# Shaping a minibinder against an Opitutae oxidoreductase

The target is an oxidoreductase from Opitutae, or possibly one domain of it.

Target sequence: MKILITGASSGIGAATAVHFAEQGWQVTIAGRDRERLEGVYTSLRGSGHELVCGDILDWAEDPKSMPQFGALNAMVWSAGCCRLAAGMLLRAPLLERTLKTNLVAPMVVTSHLYRTKQLVDGARVVWLGSQSAHDAGEGFSMYAASKGGLSAAARVLAKEFSQRKVALHCVEPATVNTPMTKALIEDFPELPKKLDHKIIEVDEVVSEVARLISSSIRP

The starting binder has 63 residues: RRWRNGRTAVAFSMDRDDLREIVRDLREENGFNAEIERVEEGGETFFFVYIDDDDVSTILPRR

A model of the two together, with the target as the first chain:
């Protein structure tokens, strides 16, 4: 079984890569930061794993520039960014970069892998959305727009991709205990408090992702 | 903890260059003492823009 994981240099992506390697999958990890990817790569149990250092925005602009990943049984799109600004400080370039990273890239790259059959029939695709798509606080307008769009797109594309039995899920976790959350919590205290959400652990998200991918119709 | 003594975060990014135009506009158009601060957490780098609390009421709706 072969899986591609974007945003694999840290956080949910890195933990997901470790999990699937432990389950005997061939894991391809992708991201921008070669040193951090190499750290994750050396931690993967088993053999046959691959590392792809590349910019997802370049892939979004020109999908043919992507390396050939081969026949993928699964993909996890964990690559993303969080850009926050007070609403009166919004600028088109900042919003556009946020949308390109969090919305355009997963849509375009997934579409390309589907069309070129790099996602095999019956493949499982998970996009990392966010509960912030629905209930984010002040300063989160760009992030919420990008994650809301991602969830909406997944609902449509899940129907279309079912023609080849390719499942597409957009997971919408609550606030996750990551370095980014820790950096934000002192300056954006509404994050844990306003939403009646608790901060959940990375492993909880990995378990849900693994359930969606590994719950194949084998029985 | 990062400082909160008299200053408020009004923008955040994982990339310093995202914040340069915001800082420039706050300084040039509003006359605020806006600063980018680098924060390291869990081996990752993040950036915030701060302004003085006294200036916040002119940007954010509050008392």
């Amino acid at each position: 079984m072969k899986i591609l994981i974007t945003g694999a240099s840290s956080g949910i992506g890195a933990a997901t890569a470790v999990h699937f390697a432990e389950q005997g999958w061939q894991v391809t990890i992708a991201g921008r930061d070669r040193e951090r990817l190499e750290g994750v790569y050396t931690s993967l149990r088993g053999s046959g794993h691959e590392l792809v250092c590349g910019d997802i925005l370049d892939w979004a602009e020109d999908p043919k520039s992507m390396p050939q990943f081969g026949a993928l049984n699964a993909m996890v799109w964990s690559a993303g960014c969080c850009r926050l600004a007070a609403g009166m400080l919004l600028r088109a370039p900042l919003l556009e970069r946020t949308l390109k990273t969090n919305l355009v890239a997963p849509m375009v790259v997934t579409s390309h892998l589907y069309r070129t059959k790099q996602l095999v029939d019956g493949a499982r695709v998970v996009w990392l959305g966010s509960q912030s798509a629905h209930d984010a606080g002040e300063g989160f307008s760009m992030y919420a727009a990008s994650k809301g769009g991602l969830s909406a797109a997944a609902r449509v594309l899940a129907k279309e991709f079912s023609q080849r039995k390719v499942a597409l899920h957009c997971v919408e976790p609550a606030t996750v205990n990551t370095p980014m959350t820790k950096a934000l919590i002192e300056d954006f205290p509404e994050l844990p408090k306003k939403l009646d959400h608790k901060i959940i652990e990375v492993d909880e998200v990995v378990s849900e992702v693994a359930r969606l991918i590994s719950s194949s119709i084998r029985p | 903890r990062r400082w909160r003594n008299g200053r408020t975060a009004v923008a955040f990014s994982m990339d310093r260059d995202d914040l340069r135009e915001i800082v420039r506009d706050l300084r040039e158009e509003n006359g605020f003492n806006a600063e980018i601060e680098r924060v390291e957490e869990g081996g990752e780098t993040f950036f915030f823009v701060y302004i003085d609390d006294d200036d916040v009421s002119t940007i954010l709706p509050r008392r």

The site is built mainly from two stretches of the target. One runs from Gly80 to Arg97 through loop and helix, and the other is the largely helical segment from Pro179 to Pro189. All structures and outcomes here are computed, and none has been confirmed by experiment. Each design is compared with its parent, the best design up to that point.

## 1. D15E and N30M

The binder's Asp15, in a loop, and Asn30, in the first helix, have no steady contact with the target. Binding by the D15E/N30M variant is predicted to trail far behind the parent's. No reliable pose emerges, which the original contacts do not explain. The starting design remains the parent.

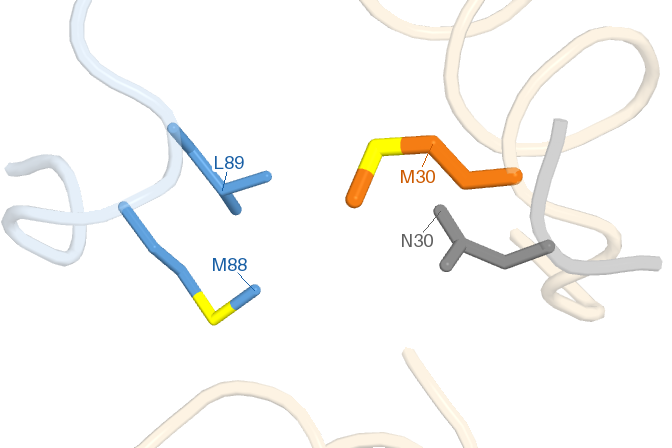
N30M near the target's Met88 and Leu89, with the old side chain gray, the new one orange and target residues blue. Dashes in these pictures mark polar contacts in a single prediction; the text counts only contacts that most of the models share.

## 2. A9G, F12L and F46I

In the binder's first strand, Ala9 touches the target's Asp187 and Phe188, while Phe12 rests against Cys82, Leu84, Met180 and Leu184. Phe46, in the third strand, covers the target's Pro179, Met180 and Ala183. This variant probably binds far less strongly and is dropped. It has no dependable placement, perhaps because shrinking all three side chains leaves a hydrophobic surface poorly filled.

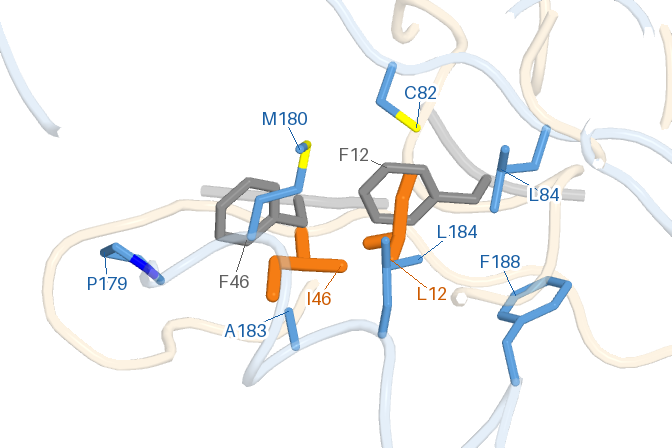
F12L and F46I overlaid on the parent's pose, near the target's Cys82, Leu84, Pro179, Met180 and Leu184.

## 3. E41Q and T58K

The binder's Glu41, in the second strand, lies against the target's Pro179 and Lys182, and Thr58, in the second helix, grazes Met88. The variant's predicted affinity is maintained, and the parent stays. Gln41 keeps both neighbors and adds Ala183, while Lys58 remains peripheral. A negative charge at position 41 appears dispensable.

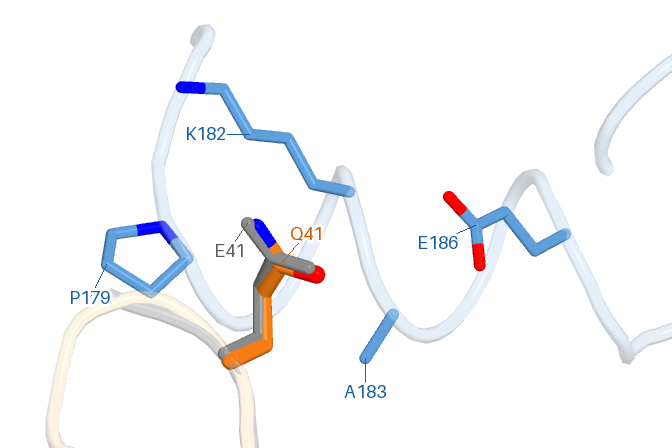
E41Q beside the target's Pro179, Lys182, Ala183 and Glu186.

## 4. D18R and F48S

Asp18, in the binder's first helix, forms salt bridges with the target's Arg83 and Arg97 and touches Leu94. Phe48, in the third strand, packs against the target's Ala183, Leu184, Asp187 and Phe188. The prediction for D18R/F48S: a far worse binder, which is discarded. No convincing complex forms. Arginine would face like charges and serine would leave a gap, so either could be responsible.

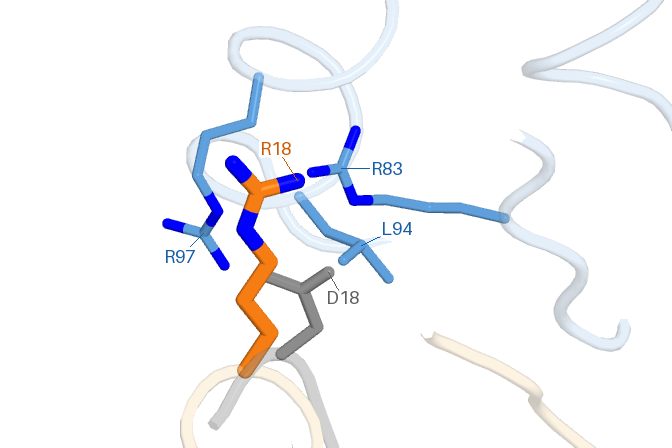
D18R overlaid on the parent's pose, among the target's Arg83, Leu94 and Arg97.

## 5. F48H and Y50K

The binder's Phe48 spans the target's Ala183, Leu184, Asp187 and Phe188, and nearby Tyr50 hydrogen-bonds to Asp187. For the binder carrying F48H/Y50K, the modelled association is disfavored, so the parent stands. His48 hydrogen-bonds to Asp187 and Lys50 forms a salt bridge with it, but position 48 loses its other partners. The polar links seem not to repay the lost hydrophobic packing.

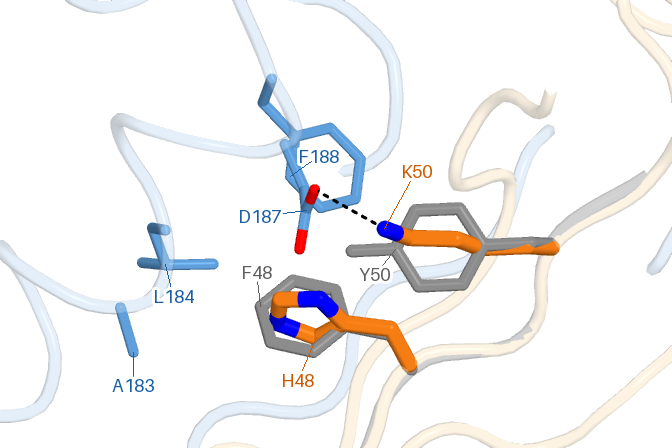
F48H and Y50K beside the target's Ala183, Leu184, Asp187 and Phe188.

## 6. A11T and I59V

Ala11, in the binder's first strand, sits against the target's Ala85, and Ile59, in the second helix, against Met88. If the binder takes on both swaps, its predicted engagement is impaired, and neither is kept. Both contacts persist and Val59 also reaches Leu89, but the backbone hydrogen bond between binder Val10 and target Ala86 disappears. The larger threonine may push the backbones apart.

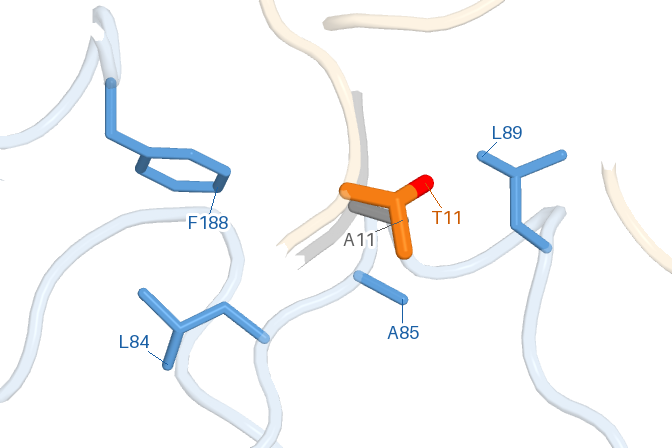
A11T near the target's Leu84, Ala85, Leu89 and Phe188.

## 7. A11V, F12L and L26V

The binder's Ala11 meets the target's Ala85, Phe12 lies among Cys82, Leu84, Met180 and Leu184, and Leu26, in the first helix, touches Leu89. Binding by this variant is expected to trail that of the parent, which is retained. Val11 adds Leu89, but Val26 now only brushes it. Leu12 keeps its backbone hydrogen bond to Leu84 yet loses Cys82 and Met180. Thinner packing is a plausible cause, though the swaps cannot be separated.

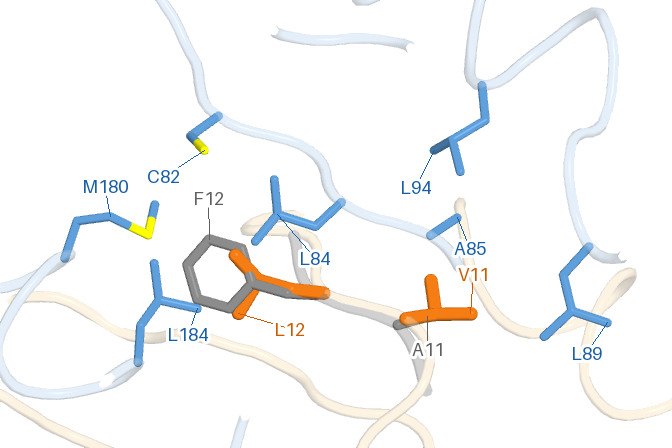
F12L and A11V with the target's Cys82, Leu84, Ala85, Leu89, Met180 and Leu184.

## 8. A11L and L26F

Here the binder's Ala11 and Leu26, which touch the target's Ala85 and Leu89 respectively, both grow. The variant probably binds less strongly in the model and is set aside. The same partners remain, and binder Leu60 and Pro61 gain contact with Met88. However, the backbone bond from binder Val10 to target Ala86 is lost again, hinting that position 11 has little spare room.

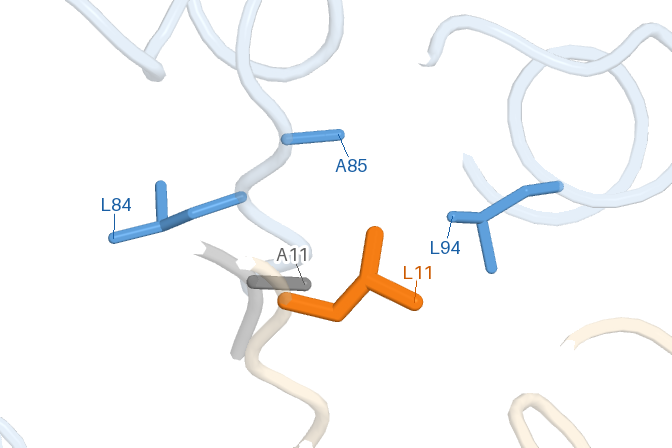
A11L near the target's Leu84, Ala85 and Leu94.

## 9. N30M and E41Q

The binder's Asn30 has no steady partner, while Glu41 touches the target's Pro179 and Lys182. The N30M/E41Q variant's predicted affinity increases, and it becomes the parent. Met30 packs against the target's Met88, Gln41 adds Ala183, and binder Arg63 reaches Pro189. Since E41Q brought no gain in design 3, the methionine pairing is an attractive explanation, but neither swap is tested alone.

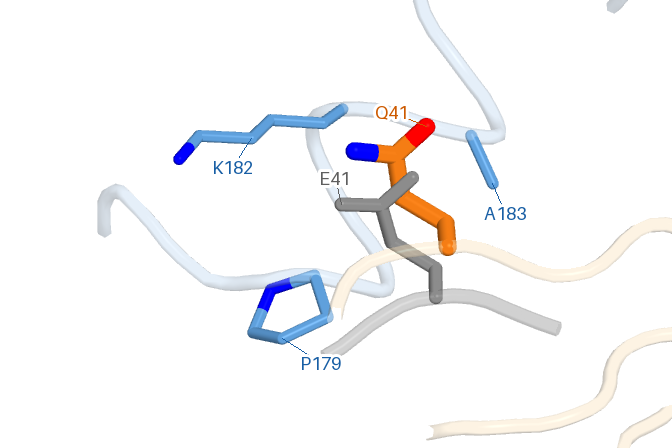
E41Q against the target's Pro179, Lys182 and Ala183.

## 10. R1W, F46A and T58L

The binder's terminal Arg1 makes no steady contact, Phe46 covers the target's Pro179, Met180 and Ala183, and Thr58 skims Met88. The forecast for R1W/F46A/T58L: a much worse binder, not carried forward. Its position on the target is unresolved. Removing the Phe46 ring is the likeliest cause, since the other two residues offered little contact.

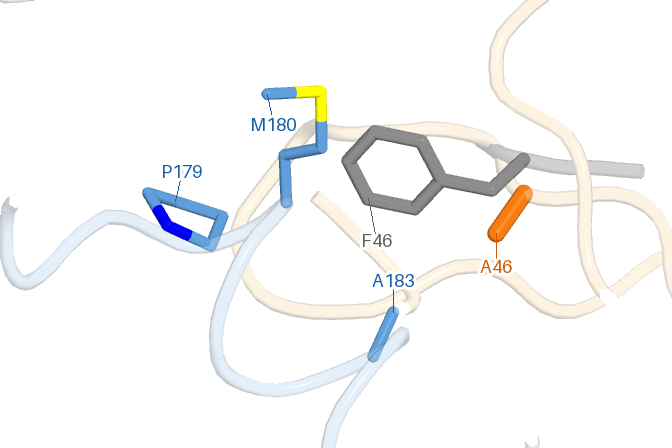
F46A overlaid on the parent's pose, by the target's Pro179, Met180 and Ala183.

## 11. F48I and R63M

In this parent, Phe48 rests on the target's Ala183, Leu184 and Asp187, and the binder's last residue, Arg63, on Pro189. With F48I/R63M, the computed association is strongly disfavored, and the parent is kept. Ile48 touches Asp187 and Phe188 but misses Ala183 and Leu184, while Met63 only grazes Glu138. Binder Arg4 and Tyr50 also stop packing against Asp187. Hydrophobicity without the flat ring may be insufficient at position 48.

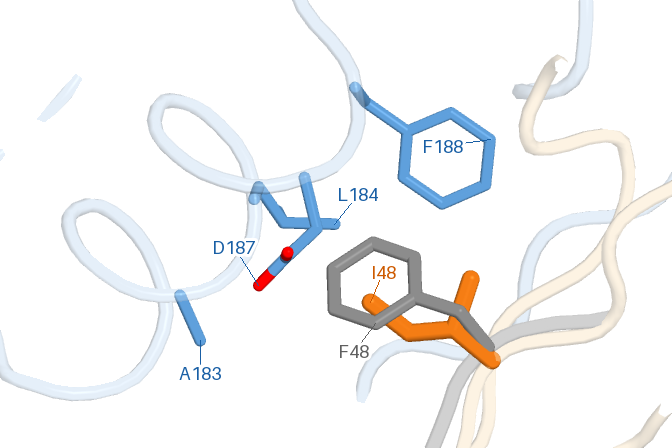
F48I with the target's Ala183, Leu184, Asp187 and Phe188.

## 12. E21L and T58R

Glu21, in the binder's first helix, lightly touches the target's Arg91 and Pro93, as Thr58 does Met88. If the binder takes on E21L/T58R, its modelled engagement will likely be preserved, so the parent is unchanged. Leu21 finds no steady partner, Arg58 stays marginal, and binder Arg63 leaves Pro189. These rim contacts appear to contribute little.

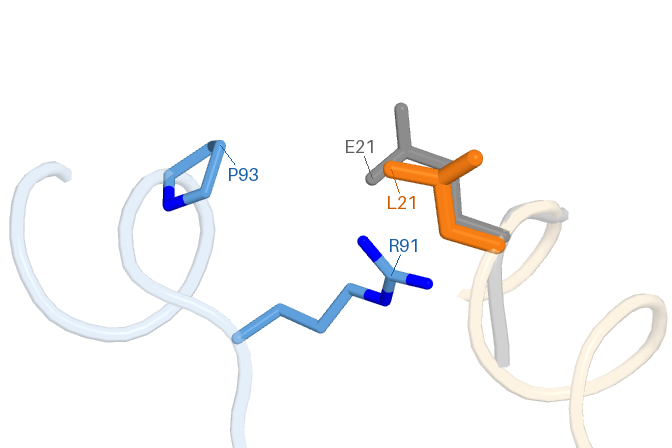
E21L near the target's Arg91 and Pro93.

## 13. D15E and L60W

The binder's Asp15 lacks a steady partner, and Leu60, in the final loop, touches the target's Ala86. Binding by the D15E/L60W variant is predicted to surpass the parent's, and it takes over. Glu15 forms a salt bridge with the target's Arg32. Trp60 spreads across Ala86, Glu138, Gly139, Phe188 and Pro189. Longer reach and a broader ring may both help. The new parent contains both swaps from design 1, a reminder that outcomes depend on context.

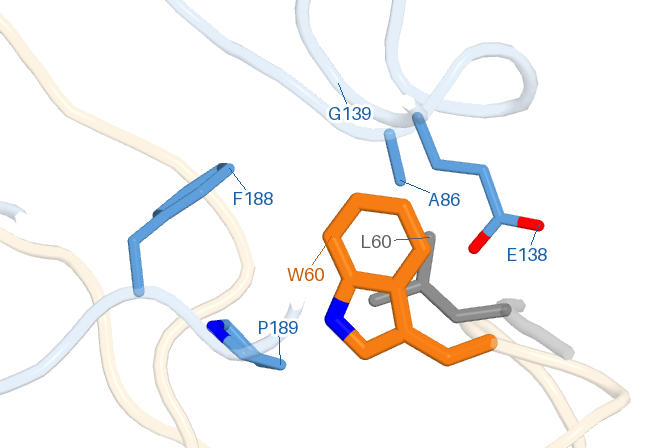
L60W among the target's Ala86, Glu138, Gly139, Phe188 and Pro189.

## 14. F48Y and R63F

The binder's Phe48 contacts the target's Ala183, Leu184 and Asp187, while Arg63 just brushes Glu190. The F48Y/R63F variant is expected to bind far less strongly and is dropped. Tyr48 hydrogen-bonds to the backbone of Ala183 but stops packing against that residue and Leu184. Phe63 settles on the target's Pro189 and Lys193. Even an added hydroxyl may displace the ring at position 48, although Phe63 could share responsibility.

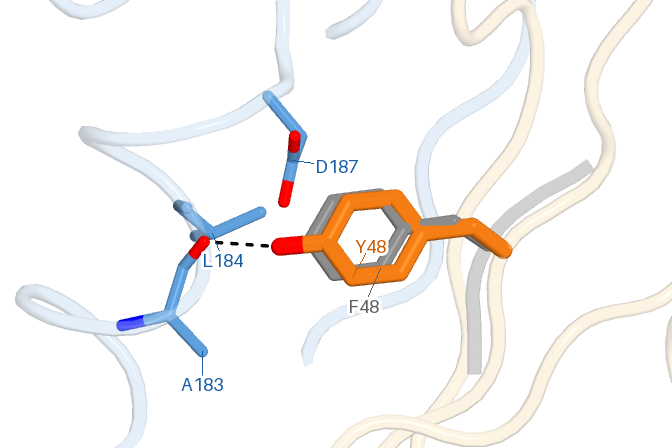
F48Y beside the target's Ala183, Leu184 and Asp187.

## 15. W3D, M14E and E28R

In the binder's loops, Trp3 grazes the target's Glu186 and Asp187, and Met14 grazes Cys81, Cys82 and Met180. Glu28, in the first helix, has no steady contact. The variant's computed affinity increases, making it the parent. Glu14 hydrogen-bonds to the backbone of Cys82, whereas Asp3 and Arg28 find no lasting partners. Binder Arg4 gains a salt bridge with Glu186 and Phe48 regains Phe188, though Trp60 loses Pro189. The new polar links may explain the gain, but no swap is isolated.

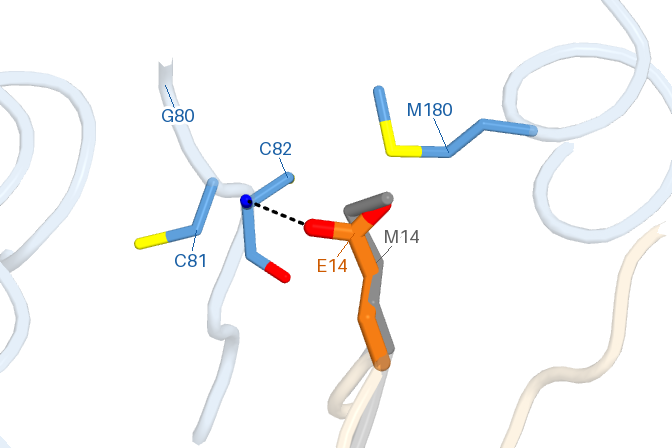
M14E near the target's Gly80, Cys81, Cys82 and Met180.

## 16. Q41Y and F48K

The binder's Gln41 touches the target's Pro179, Lys182 and Ala183, and Phe48 lies against Ala183, Leu184, Asp187 and Phe188. The prediction for Q41Y/F48K: a worse binder, leaving the parent in place. Tyr41 adds a hydrogen bond to Glu186, and Lys48 bonds to the target's backbone while losing Leu184. The links that binder Arg4 and Glu14 had just gained also vanish. Again, new hydrogen bonds seem a poor substitute for the phenyl ring.

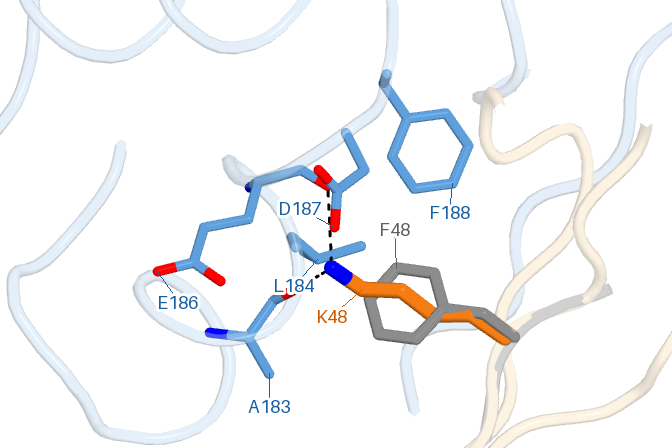
F48K with the target's Ala183, Leu184, Glu186, Asp187 and Phe188.

## What the target asks of a binder

The best overall is design 15, which carries W3D, M14E, D15E, E28R, N30M, E41Q and L60W. It has a confidently modelled interface and is predicted to bind far better than the starting design.

Final sequence: RRDRNGRTAVAFSEERDDLREIVRDLRREMGFNAEIERVEQGGETFFFVYIDDDDVSTIWPRR

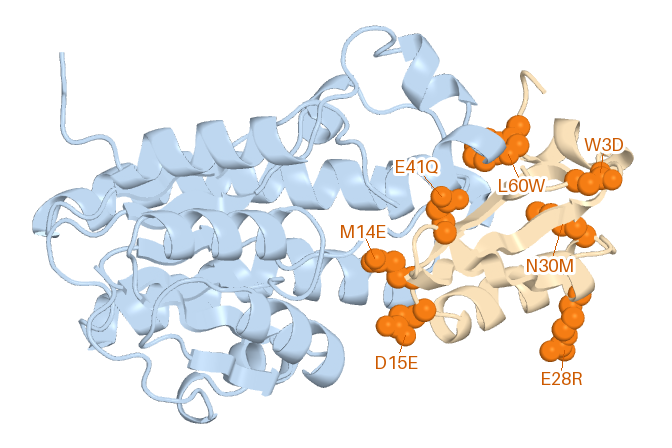
The final complex, with the target pale blue, the binder pale orange and side chains that differ from the start as orange spheres.

The predictions favor phenylalanines at binder positions 12, 46 and 48, covering the hydrophobic surface around the target's Leu84, Met180, Ala183 and Leu184. Every design replacing one fares worse, though always alongside other swaps. Beside this core, a small Ala11 appears to suit the backbone pairing of binder Val10 and Phe12 with target Ala86 and Leu84. Hydrophobic Leu26, Met30 and Ile59 cover the target's Met88 and Leu89, and a broad Trp60 extends toward Glu138 and Gly139.

Around the edge, the favored designs match charges. Binder Glu15, Asp18 and Asp25 meet the target's Arg32, Arg83, Arg97 and Arg91, while binder Arg2 and Arg4 face the acidic Glu186–Asp187 patch. Glu14 and Tyr50 supply hydrogen bonds, and positions 21 and 58 seem tolerant. The predictions argue against enlarging position 11, placing a positive charge at 18, or trading the aromatic core's packing for polar contacts.